The target was 8-oxo-dGTP diphosphatase from Eubacteriales, possibly a single domain of the enzyme. The site addressed by the binder, a nanobody, spanned one face of a helix and the neighbouring strands and loops. All structures and binding outcomes here came from computer prediction, not measurement.

Target sequence: MIEVTAAIIRQNGKILICQRPADKNCGLLWEFPGGKIEVGESGEQCVIRECYEELGIMLRVECELTDVVYKYPDRTVHIYFYLCEIVSGVPKNKEHNAIAWITPNELRQYKFCPADAKMLKMLLEESDSILFK

Starting nanobody: QVQLQESGGGLVQAGGSLRLSCAASGSISSFYFIGWYRQAPGKQRELVAVIRDTLKLYADSVKGRFTISRDNAKNTVYLQMDSLRPEDTAVYYCNAVRLGGTPQEYWGQGTQVTVSS

The predicted pose of the binder on its target:
Amino acid sequence: MIEVTAAIIRQNGKILICQRPADKNCGLLWEFPGGKIEVGESGEQCVIRECYEELGIMLRVECELTDVVYKYPDRTVHIYFYLCEIVSGVPKNKEHNAIAWITPNELRQYKFCPADAKMLKMLLEESDSILFK
Amino acid sequence: QVQLQESGGGLVQAGGSLRLSCAASGSISSFYFIGWYRQAPGKQRELVAVIRDTLKLYADSVKGRFTISRDNAKNTVYLQMDSLRPEDTAVYYCNAVRLGGTPQEYWGQGTQVTVSS
């Protein structure tokens, strides 16, 4: 089972989403930034490292919102979703096809990777408690 | 008001070592992150290393060669730089982030590190 982190980065009532490169699995689908946990790395270390590498930002991790085990035909992933705030830097698109700041009302305008479904449901149903607490 | 003062820069031959120090005017335990960035002429500033409690993050280009550490009693953060390369030549800046209602970011004046071949 592959351990993966994803960051729910909030700012001014919006969240940051990233579009996967066209030449990757789930190409041009949207996701939350993050990556694979390395040996000896905590989930918090991983999500901070990955978002610095992908976006050039440093994050404060506030809490784990949820986790998902998702089974693909060739592998199983365990994704930990962390609520985060930017404490340094401005997001710069280093690795994705596009990045966007969106409100929860705009989520339906974007097609997401299937593993993100549980987190999307939470954002649609609990947006005030997630974005403004 | 937070003040950060770097020291320890200089000229060194490739393969050599330097230790940078960043002295803070307040308690470094109050910072969420404290660490080092560098900027070579004509290039964007980049993270070198950052520390928070036991969490340390290093740029890939310095892993295994640079070590960040802190001394809370002296309110000082150190960057031990070993196996220096000409590519490490840059102005090194101490940087700190304090949480609050709005995160606050502080920068030192910078110290020059020059690595000759």

Numbering runs sequentially along each chain, not by an antibody scheme, and edits always refer to the binder. Initially, CDR2 faced the target helix carrying E44, Q45, I48, R49 and Y52, while CDR1 and CDR3 lay against target strand residues including M58, R60 and V87.

Trial 1 made V97D+E105D in CDR3, where V97 had packed against target V87 and E105 had hydrogen-bonded to target S88. The pair was predicted to destabilize the complex severely. No reliable pose emerged; a charge beside the nonpolar V87 or the shorter reach at 105 may have been responsible.

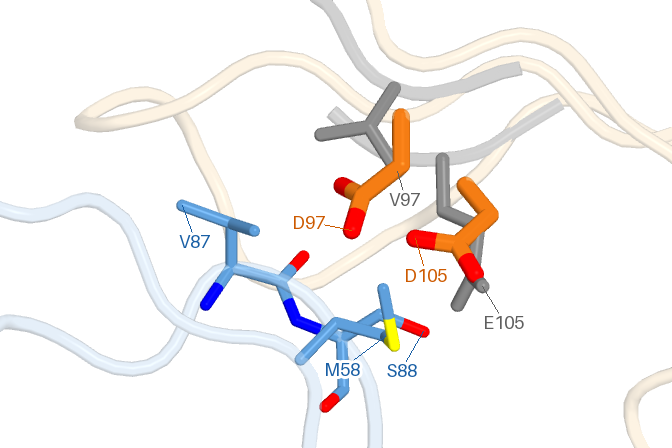
V97D+E105D overlaid on the earlier pose near target M58, V87 and S88, with old side chains gray, new ones orange and target residues blue. These views use one predicted model apiece and draw its polar contacts as dashes; the text follows the consensus of the predictions, so the two can differ.

Trial 2 tested Y32N alone, replacing a CDR1 ring that rested on target R60. It was predicted to be very damaging. The binder's placement became uncertain, suggesting that a small amide could not replace the broad surface tyrosine offered the arginine.

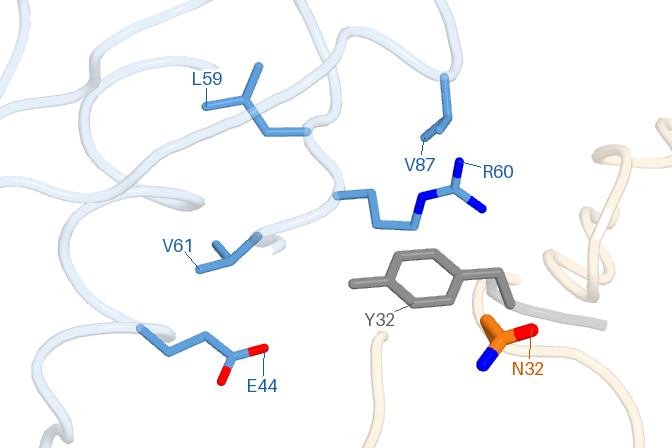
Y32N with target E44, L59, R60, V61 and V87.

Trial 3 combined R52L+L57M+E105Q. In CDR2, R52 had formed a salt bridge with target E44 and L57 had packed against target R49 and M58; E105 had bonded to target S88. Strong destabilization was predicted. With three contacts altered and no dependable pose, the cause remained open.

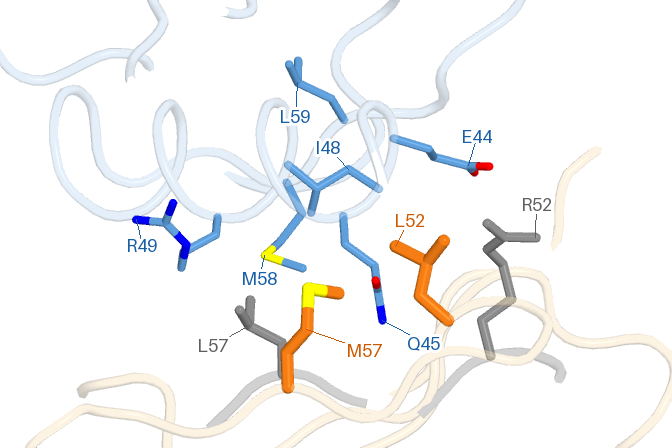
R52L+L57M overlaid on the earlier pose near target E44, Q45, I48, R49 and M58.

In trial 4, Y32T+L57Y+E105N changed the binder's contacts with target R60, R49 and M58, and S88, respectively. The set was predicted to be highly damaging. No convincing arrangement formed, consistent with a need for the ring at 32, although the other edits could also have contributed.

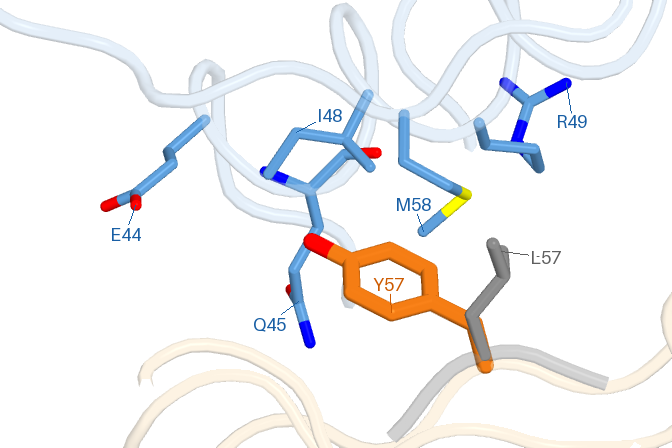
L57Y overlaid on the earlier pose near target I48, R49 and M58.

Trial 5 introduced L55R+L99S+T102S. L55 in CDR2 had touched target Q45, L99 in CDR3 had covered target R60 and V87, and T102 had no lasting partner. The complex was predicted to be greatly destabilized. The pose was unresolved, perhaps because two leucine contacts were given up together or because R55 brought positive charge near target R49.

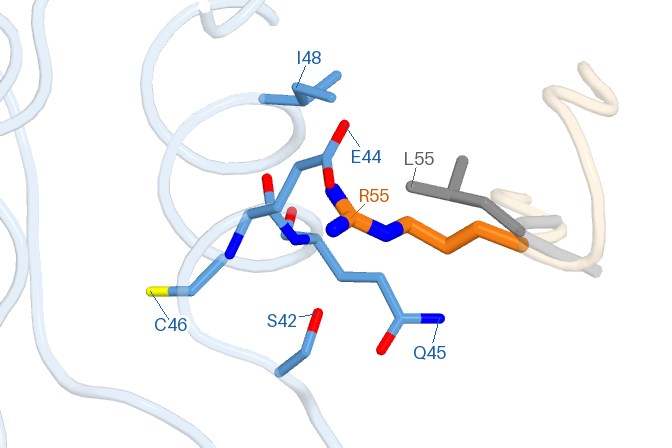
L55R overlaid on the earlier pose near target E44, Q45 and I48.

Trial 6, Y32W+L99I, altered two residues lying against target R60, the leucine also reaching target V87. The prediction was for severe damage, with no trustworthy pose. Both edits kept their chemical class, so shape may have mattered: tryptophan is bulkier, and isoleucine branches closer to the backbone.

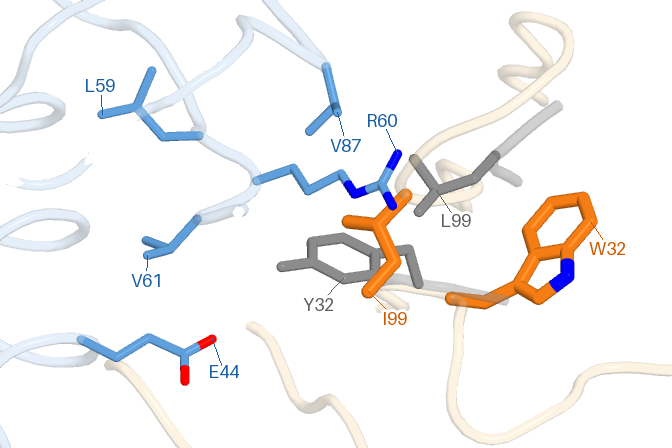
Y32W+L99I overlaid on the earlier pose near target R60, V61 and V87.

Trial 7 made F33Y+R52F+A59G. F33 in CDR1 had sat on target I48, M58 and V87, R52 had paired with target E44, and A59 in CDR2 had no steady contact. The combination was predicted to stabilize the complex and became the current lead. Y33 kept the packing and added a hydrogen bond to the target L59 backbone, F52 lay across target E44, Q45 and I48, and G59 grazed target Y52.

The pose shifted too. Binder T54 bonded to target Q45, and binder L55 reached target I48 and R49. Binder V97 left target V87, binder L47 lost its backbone bond to target Y52, and binder D60 no longer sat near the like charge of target E53. Fuller coverage of the helix plausibly outweighed the lost salt bridge, but no edit could be credited alone.

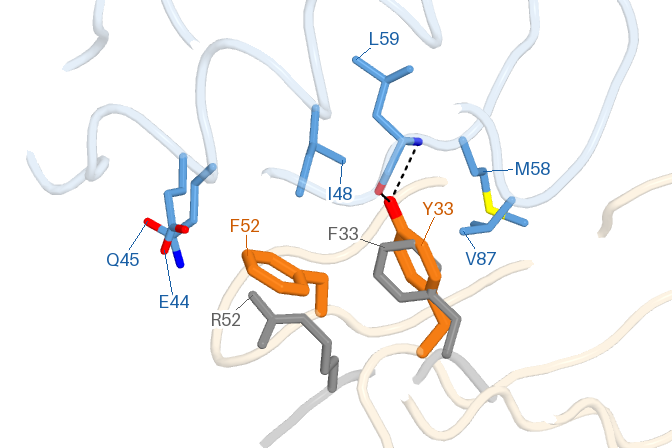
F33Y+R52F with target E44, Q45, I48, M58, L59 and V87.

Trial 8 applied Y32W+Y33F to this lead, whose two tyrosines, besides packing, bonded to the backbone of target V61 and L59, respectively. The edits were predicted to destabilize the complex sharply. No pose was well supported, possibly because both replacements kept a ring but lacked the hydroxyl.

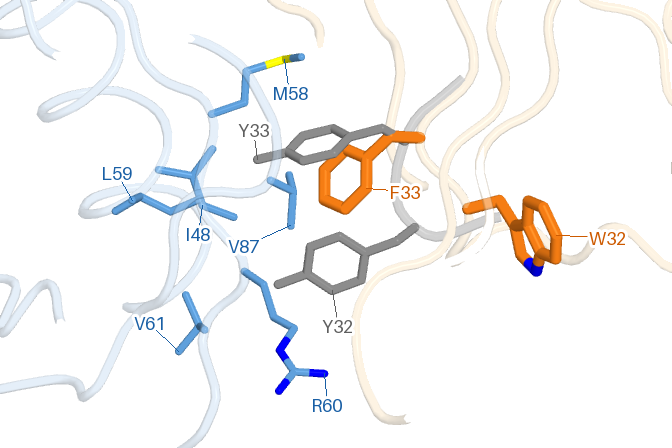
Y32W+Y33F overlaid on the earlier pose near target M58, L59, R60 and V61.

Trial 9 was L57N, at a leucine now lying between target R49 and Y52. This single edit was predicted to be severely damaging. Docking became uncertain; since asparagine is similar in size, the position probably needed a nonpolar surface against the tyrosine ring and the arginine's hydrocarbon stem.

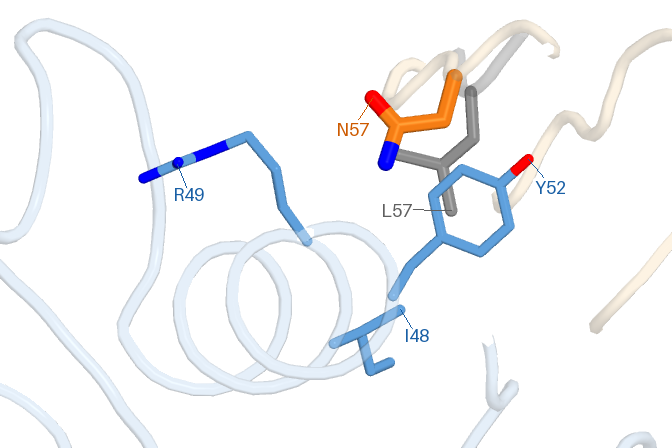
L57N overlaid on the earlier pose near target I48, R49 and Y52.

Trial 10 was L99D, at a leucine that now touched only target R60. It was predicted to be highly advantageous and was carried into the current lead. D99 preserved the packing and added a salt bridge to R60, so charge pairing was the likely source of the gain.

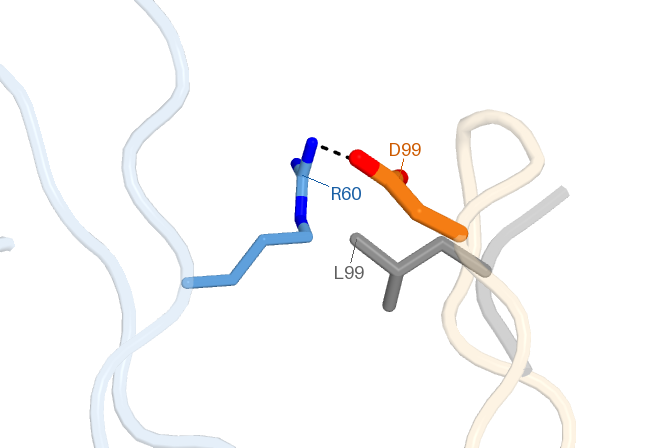
L99D with target R60.

Trial 11 brought together Y32Q+F52N+G59W. Y32 had packed on target R60 and bonded to target E44 and the V61 backbone, F52 had covered the helix, and G59 had skimmed target Y52. A large destabilization was predicted. In a shifted pose, Q32 made only glancing contacts and N52 no steady ones. W59 packed against target Y52, G56 and K94, and the framework gained hydrogen bonds, but binder Y33 left target I48 and binder D53 and T54 released target Q45. The peripheral gains apparently could not replace the central contacts.

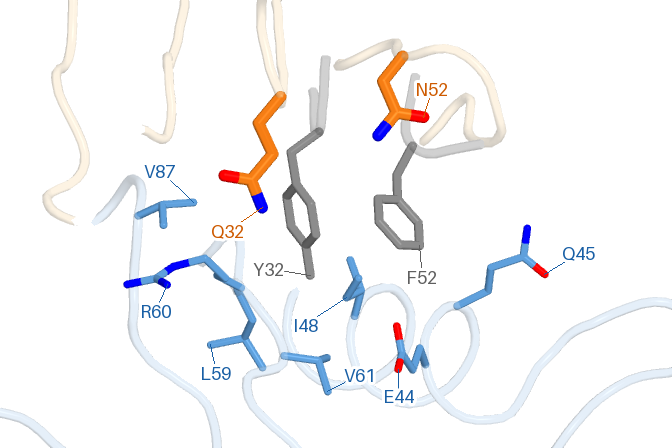
Y32Q+F52N with target E44, Q45, I48, R60 and V61.

Trial 12 made G101E+E105Q in CDR3. G101 had brushed target R60, and E105 by then had no steady partner. The pair was predicted to stabilize the complex, giving a new current lead. E101 made no lasting contact, Q105 just reached target V87, and binder L57 gained packing on target M58. These small changes did not clearly explain the benefit.

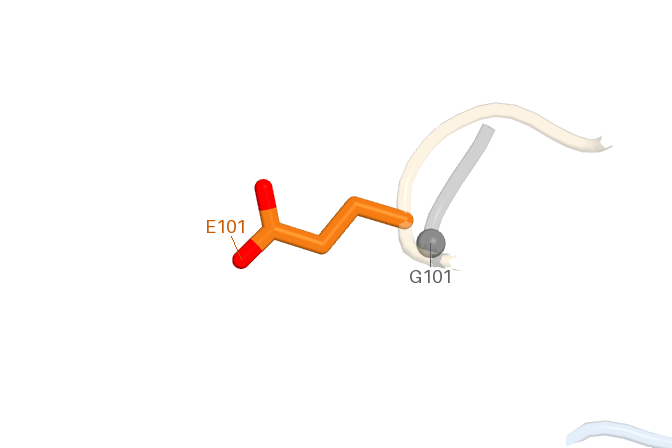
G101E, with no target residue close enough to be drawn.

In trial 13, Y33F+G59R changed the tyrosine that packed on target I48, M58 and L59 and bonded to the L59 backbone, along with the glycine beside target Y52. Heavy damage was predicted, and no reliable pose remained. The missing hydroxyl was again a suspect, as was crowding by arginine.

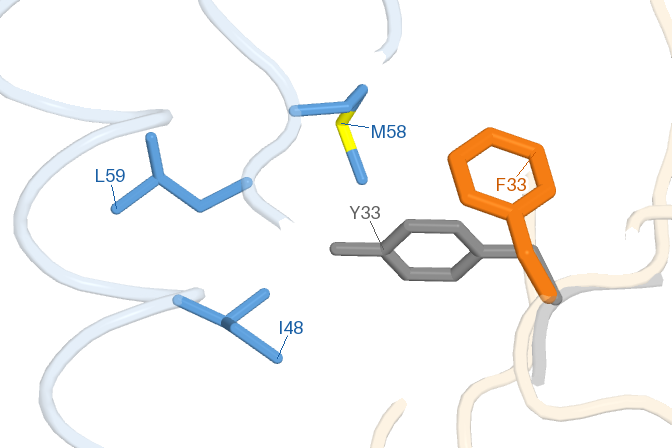
Y33F overlaid on the earlier pose near target I48, M58 and L59.

Trial 14 tested T54Y+L55T+G59F in CDR2. T54 had bonded to target Q45, L55 had spanned target Q45, I48 and R49, and G59 had lightly touched target Y52. The set was predicted to destabilize the complex greatly. No clear pose was found; lost helix contacts and added bulk were both plausible causes.

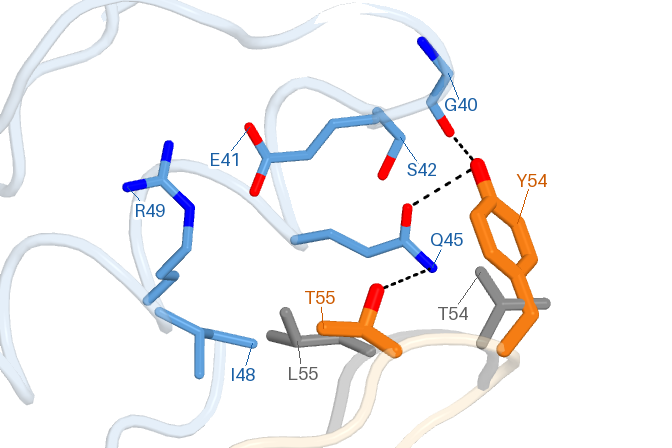
T54Y+L55T with target E41, Q45, I48 and R49.

Trial 15 was D53S+D99L+G100P. D53 in CDR2 had bonded to target Q45, while target R60 had been held by the D99 salt bridge and the G100 backbone. The edits were predicted to be damaging. S53 only grazed Q45, L99 merely packed on R60, and P100 scarcely met it. Losing three polar interactions probably accounted for the decline.

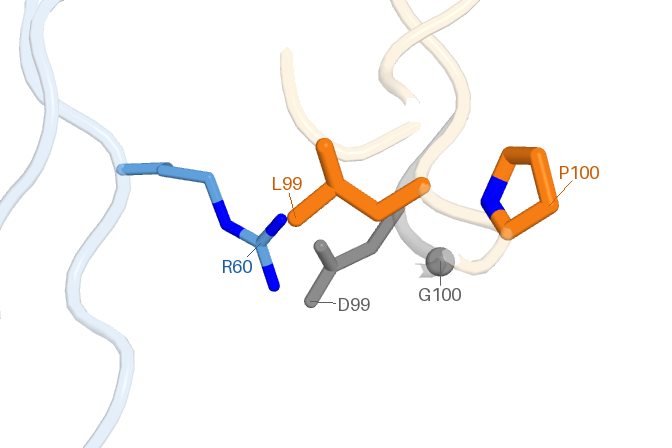
D99L+G100P with target R60.

Trial 16 paired L55A+D99N, changing the leucine across the helix and the aspartate bridged to target R60. Destabilization was predicted. A55 retained only target Q45, and N99 touched R60 without a salt bridge. Binder V50 also lost target M58, and binder Y58 lost its backbone bond to target Y52. Both reduced packing and lost charge likely contributed.

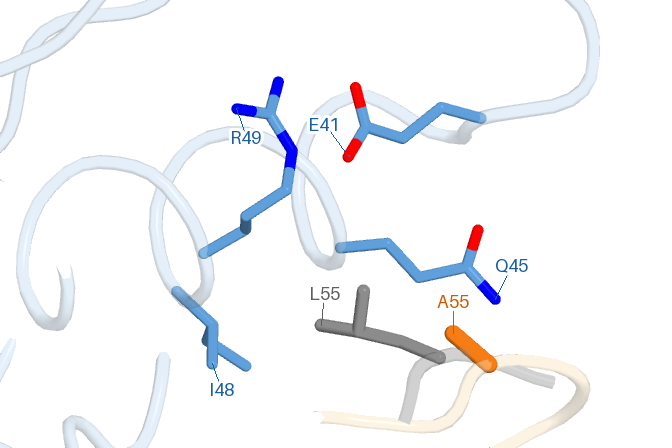
L55A with target E41, Q45, I48 and R49.

Trial 17, L55G+G59A+D99S, revisited the leucine on target Q45, I48 and R49, the glycine near target Y52, and the partner of target R60. It was predicted to be very damaging. The pose was undefined, consistent with losing packing and charge together, although the restored alanine could not be judged separately.

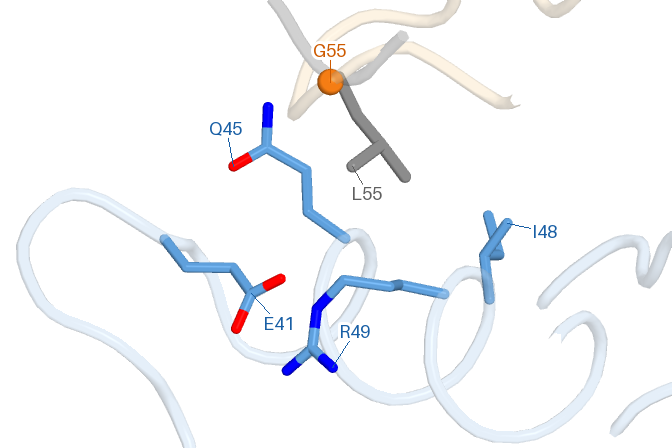
L55G overlaid on the earlier pose near target Q45, I48 and R49.

Trial 18 made Y32F+D53V+Y58I. Y32 had engaged target R60 and the V61 backbone, D53 had bonded to target Q45, and Y58 in CDR2 had made a backbone bond to target Y52. The complex was predicted to be strongly destabilized. No credible pose resulted, perhaps because the hydrogen-bonding groups at 32 and 53 were both removed.

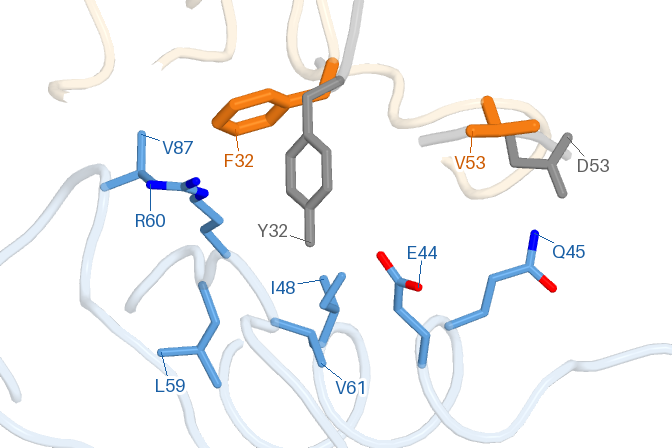
Y32F+D53V with target E44, Q45, R60 and V61.

The best design was that of trial 12, carrying F33Y+R52F+A59G+L99D+G101E+E105Q. It was predicted to form a much more stable complex than the start, with a confidently modelled interface.

Final nanobody: QVQLQESGGGLVQAGGSLRLSCAASGSISSFYYIGWYRQAPGKQRELVAVIFDTLKLYGDSVKGRFTISRDNAKNTVYLQMDSLRPEDTAVYYCNAVRDGETPQQYWGQGTQVTVSS

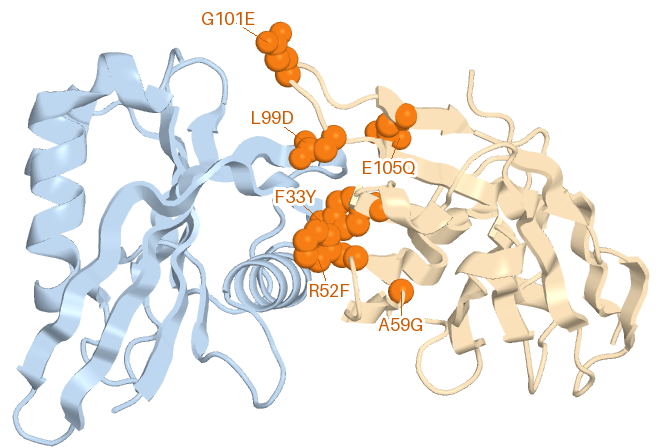
The whole final complex, with the target pale blue, the binder pale orange and side chains that differ from the start as orange spheres.

For this target, the predictions favored engaging R60 with a binder aspartate at 99, the clearest single gain, alongside tyrosine at 32 and the backbone of glycine at 100. They favored tyrosines at both 32 and 33, whose rings packed while their hydroxyls could reach the backbone of target V61 and L59. On the helix, they favored nonpolar cover from binder F52, L55 and L57 over target I48, R49 and Y52, with binder D53 and T54 bonding to target Q45.

The predictions argued against small polar residues at binder positions 32 and 57, each tested alone. Evidence from combined edits also weighed against removing either tyrosine hydroxyl, shortening L55, neutralizing D99 or placing bulk at 59.